# Side-chain changes in an antibody Fv designed against GldH

The target is the gliding motility lipoprotein GldH from Flavobacterium.

Target sequence, possibly one domain of the protein: MKAKLILFALVFVLTSCNKNEVYDEFNRDFSDNRWEAKDVKLFEFENIQSEGVCELKLHFGHISGFQFKEVPLEVEITTPDGKVETLPVVMKLIDESGNDIGDCTGDICDVFQTIKTFDILEKGKYKVAVKSKFTGPYLPNALGVGILIERQK

Starting Fv, with heavy (H:) and light (L:) chains each numbered sequentially: VH: QVQLVQSGAEVKKPGSSVKVSCKASGGTSSRSYASWVRQAPGQGLEYLGYIYLYYDIARYNQKFKGRVTITADKSTSTAYMELSSLRSEDTAVYYCARTYKYYDDGREDEYWGQGTMVTVSS VL: DVVMTQSPLSLPVTLGQPASISCRSSQSVVRSKDNTMLYWFQQRPGQSPRRLIYKVSNRDSGVPDRFSGSGSGTDFTLKISRVEAEDVGVYYCMQGSQSPQTFGQGTKLEIK

Here is the predicted structure of the unmutated complex.
């Protein structure tokens, strides 16, 4: 039995799980997995210092098996100077071949989609409002929706 | 450095139930799911089901016809698997596994418990 | 259920030589372009299983780079470029595309 060795290098890798994250909030409040158009999801945060280039991503959690490939959403962003930008967003769930786009575990899927890039993320308060523009009475199979802001690598 | 510690070995009579716990320590991501897999003596691996802790949704292998219930307590980071109406062929080592997903770089980490021997005998 | 068939079931290998294990699924395990739900596990004697590879070719943290996975559709391979004594054990493939998740029969790797 030779030297095994190997590794016992106790590597103290102090890696942050997500050191590029500026903001991450996820709303899971969906009764019966339904998202009604009047149920506007609000996200508020105060950025305590200016950041460089950042991406704003939508995070949507859903049950696989949607009968439609896309979900229309509307995102309203209020920046610290009080300016309001309204973005129509098409959240893509299923690709042209009928395969789930999201990261799935069984039938539970998470989709992340960049919807805006900030050249600079200014200091101050931000408000982000997300609502479904789905034309039916509610969007089915909805598990959660959230906002993720990350520094561009 | 996530560690999963499972509850101790159990000896059960046919027709009874067993509940195995699996506590995770360490880990910082809330996006995780817990899986249960068993291995009968000298046999391969068999999947029982999982719970996606982030959404508190469980899914099961239909082979067990509703005999399996998987739950979790997020405040203690503990997953549970309960198998009812035990039969001799349920004698196996029951493993839990916990999978952490990191959406920032798409990385996944998976950790396994030490296993819990469940012996079903009359 | 999706049947996962491994070959060979017994694999004696000379220390330092390469090893290759095949896994074939009875149905496609592709969910999307970057989501082929094929996984590889190692179980050393007397130990719990350990995942080596997720989604065909991604190594789990701490897995040596001598392990690699490849394949597409229904035909997959795990390779070990230079077998070491610590690699003795049983290797399983698993599909996660369809419920229930299913494992192959296992391939027992031994040093001859």

All structures and binding effects described here are computed predictions, and none has been measured.

1. The change L:Q101->R makes the Fv more likely to bind, by the model, than the starting design. The glutamine in CDR-L3 has no stable contact, and the arginine only grazes T105 of the target (target residues carry no prefix). Elsewhere, L:S32 comes to rest against N99, while H:Y102 leaves C17. These small differences do not clearly explain the gain, though a positive charge may suit a site rich in aspartates. The variant becomes the parent, the best design so far and the basis for further changes.

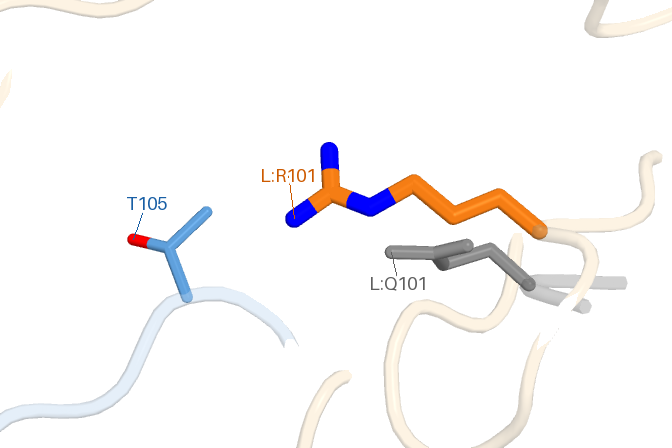
The change L:Q101->R beside target T105, with the old side chain in gray, the new one in orange and the target residue in blue. In every panel, a dashed line is a polar contact in that particular model; the discussion ignores those that don't recur across predictions.

2. With H:R59->D, the model finds binding far less likely than for the parent, which is kept. The arginine in CDR-H2 forms a salt bridge with D107, whereas the aspartate finds no lasting partner and is presumably repelled by that carboxylate. H:Y50 also loses its hydrogen bond to the T105 backbone, and H:I57 its contact with L143. A new salt bridge from H:D104 to K153 evidently does not compensate.

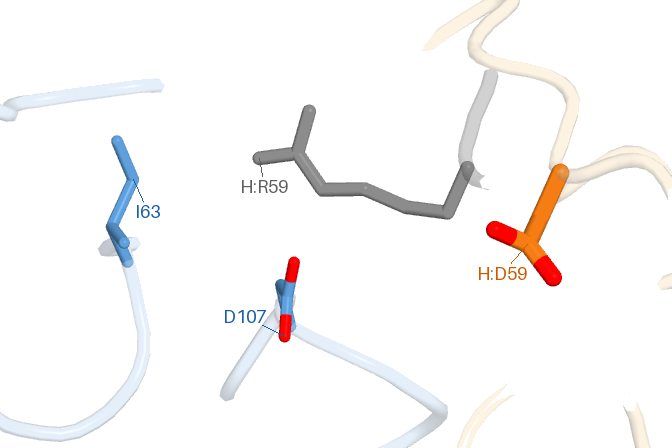
The change H:R59->D, with target I63 and D107.

3. H:K101->Q lowers the predicted likelihood of binding and is not retained. From CDR-H3, the lysine both pairs with D103 and hydrogen-bonds to T105. Glutamine preserves the hydrogen bond but cannot form the salt bridge, and H:Y50 loses its hold on T105. This suggests that the position needs a positive charge as well as a hydrogen-bond donor.

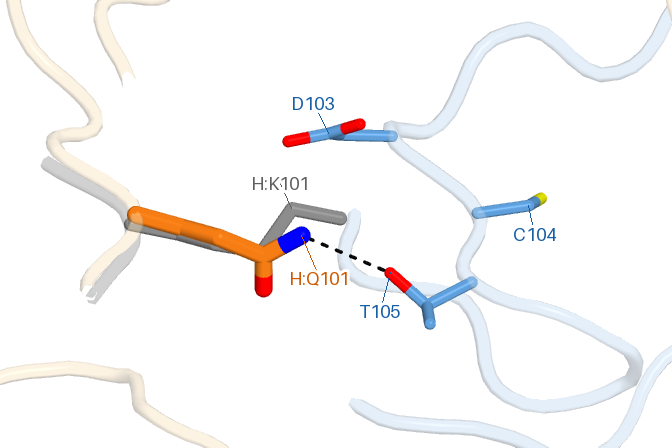
The change H:K101->Q, with target D103, C104 and T105.

4. Together, H:Y55->W and H:D104->P give a design far less likely to bind, by the model, so the parent stands. H:Y55 in CDR-H2 nestles among F26, R28, G61, I108, D110 and L143, and hydrogen-bonds to D110. Tryptophan keeps that bond, reaches G144 and bonds to R28 through its backbone, but no longer lies closely against R28, I108 or D110. In CDR-H3, proline rests on E150, where aspartate only brushes N18 and E150, and H:Y103 gains a hydrogen bond to D103. The larger ring may fit poorly, or proline may constrain the loop; this round cannot separate the two.

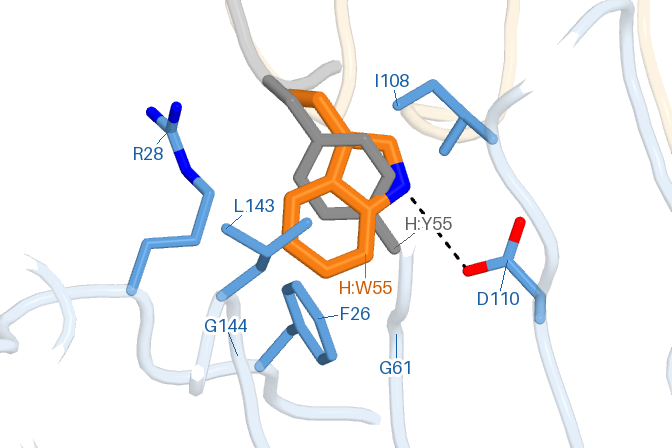
The change H:Y55->W, with target residues including F26, R28, I108, D110 and L143.

5. Combining H:Y55->R with L:S32->G makes predicted binding much less likely, and both are discarded. Arginine abandons most of the tyrosine's contacts, staying against R28 and hydrogen-bonding to N33 and the backbones of R28 and F30. In CDR-L1, glycine only skims N99 and D100, where serine sits against N99. The Fv shifts on the target, parting H:Y54 from H59 and H:I57 from I108. Loss of the aromatic ring from a partly hydrophobic patch is a plausible cause, although the glycine may contribute.

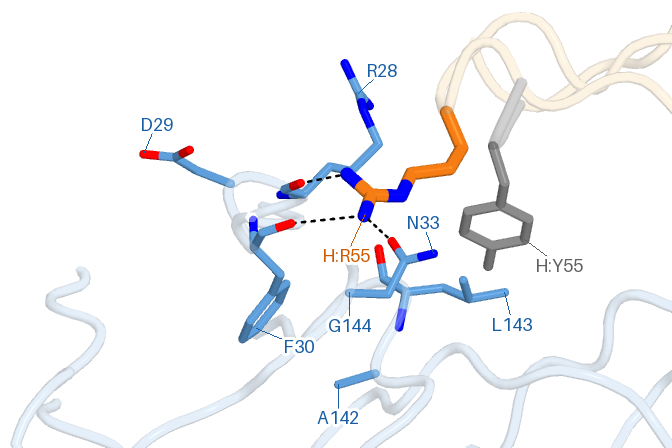
The change H:Y55->R, with target residues including R28, F30, N33 and L143.

6. The variant H:R31->N is less likely to bind, by the model, and is set aside. In the parent, this CDR-H1 arginine forms a salt bridge with D24, hydrogen-bonds to target H59 and lies against F112. The shorter, neutral asparagine makes only a glancing contact with D110, and the contacts of H:Y54 with H59 and H:Y55 with G61 disappear. Reach and charge probably both matter here.

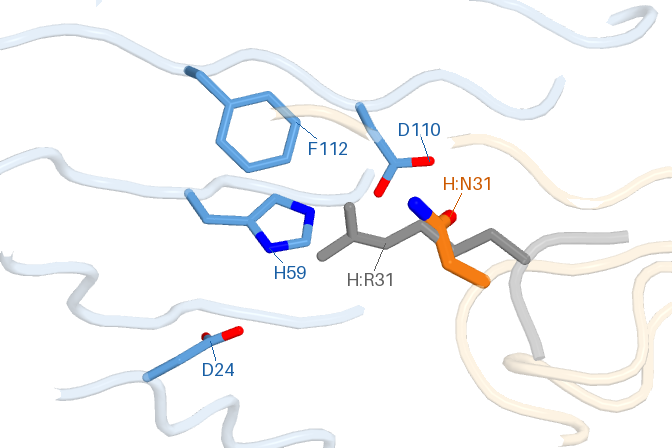
The change H:R31->N, with target D24, H59, D110 and F112.

7. After H:Y50->K, the modelled likelihood of binding falls sharply, and the parent is retained. The CDR-H2 tyrosine lies against T105 and hydrogen-bonds to its backbone, while lysine scarcely reaches T105 and G106. The Fv moves, losing the contact of H:R31 with F112 and the bond from H:Y52 to D110. Even on this acidic surface, added positive charge appears unable to replace a well-placed ring and hydroxyl.

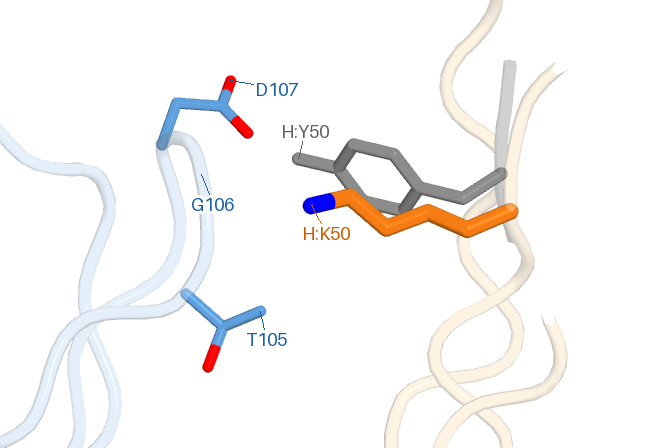
The change H:Y50->K, with target T105, G106 and D107.

8. The pair H:Y103->N and L:R31->Y leaves the Fv about as likely to bind, by the model, and the parent is unchanged. In CDR-H3, asparagine keeps the contact with F112, gives up L148 and adds a hydrogen bond to D24. In CDR-L1, tyrosine exchanges the salt bridge with D100 for a hydrogen bond and close contact, retaining C104 but losing the bond to the G106 backbone. H:Y52 gains T105, while H:Y55 loses G61 and L:S32 loses N99. Either both changes are tolerated or their effects cancel.

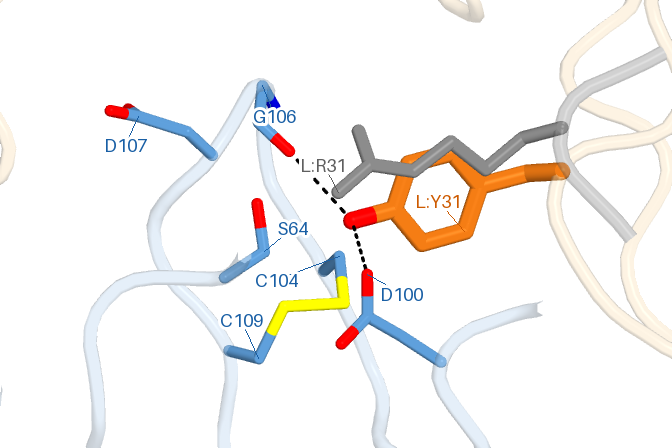
The change L:R31->Y, with target residues including D100, C104 and G106.

9. Binding is predicted to be less likely with L:R101->D, so the arginine stays. Its faint contact with T105 is lost, and aspartate makes no stable contact in its place, which hardly explains the result. Since arginine outperforms both glutamine and aspartate here, longer-range attraction to the acidic target is a reasonable inference.

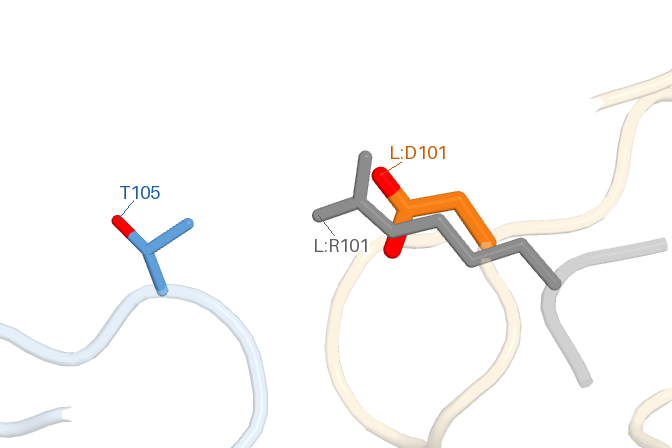
The change L:R101->D, with target T105.

10. H:Y54->L yields a design more likely to bind, by the model, which becomes the new parent. Leucine in CDR-H2 keeps the tyrosine's contact with F26 and its backbone hydrogen bond to R28, but no longer meets target H59. H:R59 also settles more closely against D107. A compact hydrophobic side chain may fit more comfortably beside F26, although the contacts alone do not establish why.

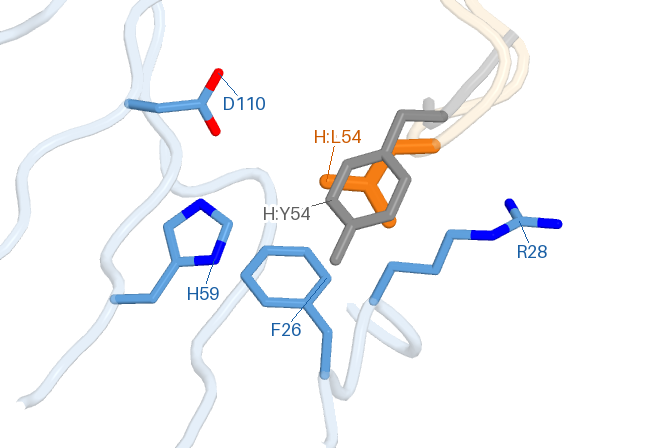
The change H:Y54->L, with target F26, R28, H59 and D110.

11. Introducing H:D56->Y with H:Y103->H raises the predicted likelihood of binding, and both pass into the parent. Tyrosine in CDR-H2 lies against R28, which the aspartate only grazes; aromatic rings often associate well with arginine. Histidine retains the contacts with F112 and L148 and the hydrogen bond to E150, though it is less snug against that glutamate. H:R31 gains salt bridges with D103 and D110 and contact with H59, while H:Y55 loses G61. The benefit cannot be assigned to either change alone.

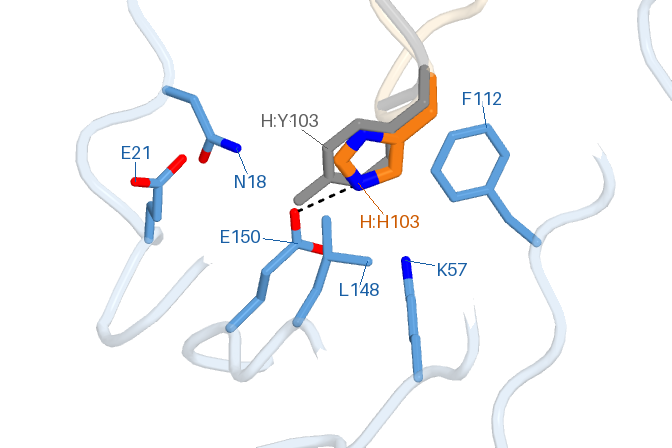
The change H:Y103->H, with target residues including K57, F112, L148 and E150.

12. A design carrying H:Y33->T and H:L54->Y is far less likely to bind, by the model, and is not carried forward. H:Y33 in CDR-H1 rests on T105, which the shorter threonine hardly reaches, and H:Y50 loses its bond to the T105 backbone. The restored H:Y54 keeps F26 and R28 and adds H59 and a hydrogen bond to D24, while H:Y55 regains R28. Round 10 suggests that the reversion accounts for some of the loss, and a looser hold on T105 may add to it.

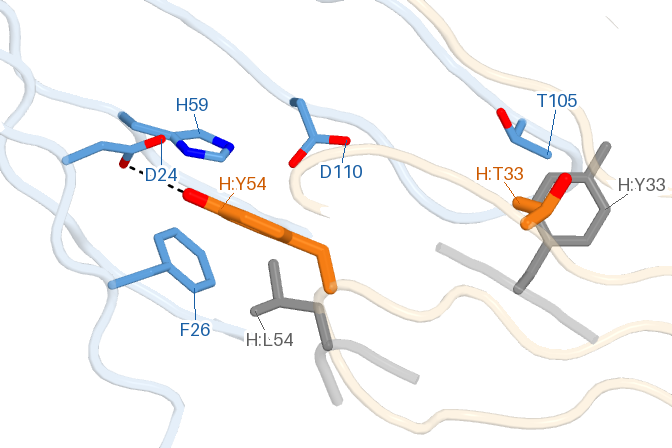
The changes H:L54->Y and H:Y33->T, with target residues including D24, F26, H59 and T105.

13. H:Y52->A and H:Y55->F together make little difference to the predicted likelihood of binding, and the parent is kept. Both tyrosines contact I108 and hydrogen-bond to D110. Alanine only brushes I108, while phenylalanine sits among F26, G61, I108 and L143, and H:L54 gains contacts with H59 and D110. Both hydroxyl bonds thus seem dispensable in this setting, suggesting that H:Y55 contributes mainly through its ring.

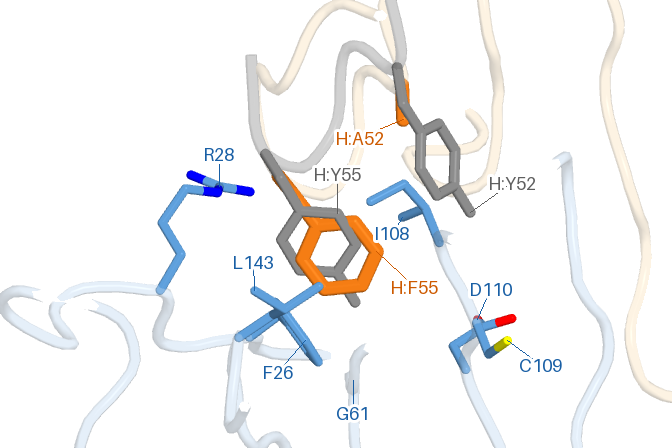
The changes H:Y55->F and H:Y52->A, with target residues including F26, G61, I108, D110 and L143.

14. With L:K33->Q, the model rates binding about as likely as before, and the change is not adopted. The CDR-L1 lysine has no persistent contact, and glutamine just grazes N99, consistent with a position at the margin of the interface.

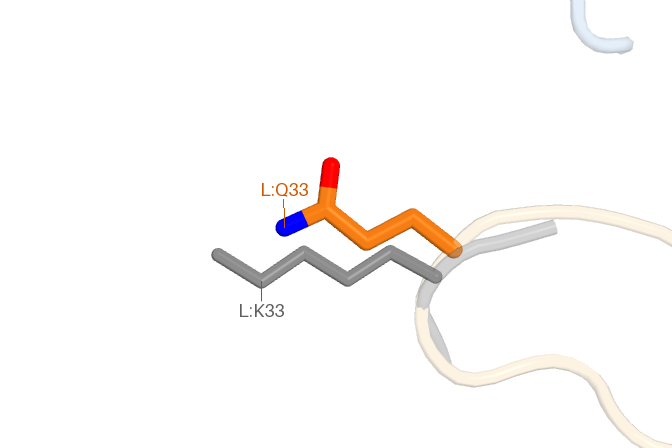
The change L:K33->Q, with no target residue near enough to be drawn.

15. Pairing H:Y52->R with H:L54->K leaves the Fv less likely to bind, by the model, so the parent stands. Arginine replaces the hydrogen bond to D110 with a salt bridge, and lies against T105 and I108 while bonding to their backbones. Lysine keeps F26 and pairs with D24, but loses the backbone bond to R28. Meanwhile, H:R31 loses its salt bridge with D110, H:Y50 its bond to T105, and H:I57 its contact with L143. The new charges may displace better interactions than they create, though neither is tested alone.

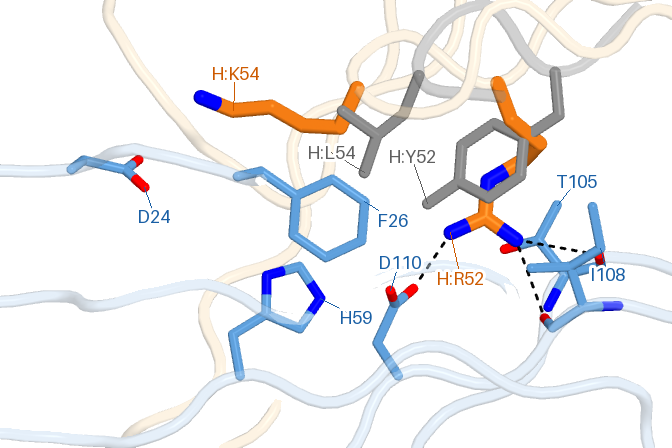
The changes H:Y52->R and H:L54->K, with target residues including D24, F26, T105, I108 and D110.

The best design overall is that of round 11, carrying L:Q101->R, H:Y54->L, H:D56->Y and H:Y103->H. By the model, it is far more likely to bind than the starting Fv, and its interface is predicted with confidence.

Final sequence: VH: QVQLVQSGAEVKKPGSSVKVSCKASGGTSSRSYASWVRQAPGQGLEYLGYIYLLYYIARYNQKFKGRVTITADKSTSTAYMELSSLRSEDTAVYYCARTYKYHDDGREDEYWGQGTMVTVSS VL: DVVMTQSPLSLPVTLGQPASISCRSSQSVVRSKDNTMLYWFQQRPGQSPRRLIYKVSNRDSGVPDRFSGSGSGTDFTLKISRVEAEDVGVYYCMQGSQSPRTFGQGTKLEIK

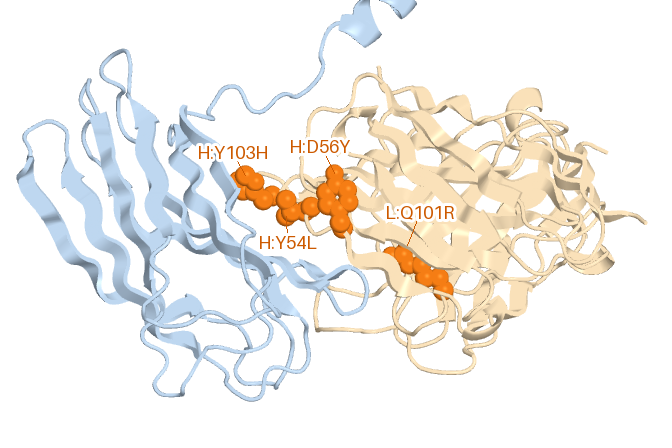
The final complex, with the target in pale blue, the Fv in pale orange and the side chains that differ from the start as orange spheres.

Against GldH, the predictions favor long, positively charged side chains at particular sites facing its aspartates. Single changes support H:R59 opposite D107, H:K101 opposite D103, H:R31 near D103 and D110, and L:R101 despite its slight contact. L:R31 and L:K55 add salt bridges with D100 and D103, though their individual worth is untested.

The favored designs also hold T105 with H:Y50 and probably H:Y33, and cover F26, I108 and L143 with a tyrosine-sized ring at H:55, flanked by H:L54 and H:I57. H:Y56 against R28 and H:H103 against F112, L148 and E150 are favored as a pair. The predictions argue against acidic residues at H:59 and L:101 and, on the evidence of paired changes only, against tryptophan or arginine at H:55. They also discourage adding positive charge at the expense of existing packing, and every variant that loses the bond from H:Y50 to the T105 backbone is modelled as less likely to bind.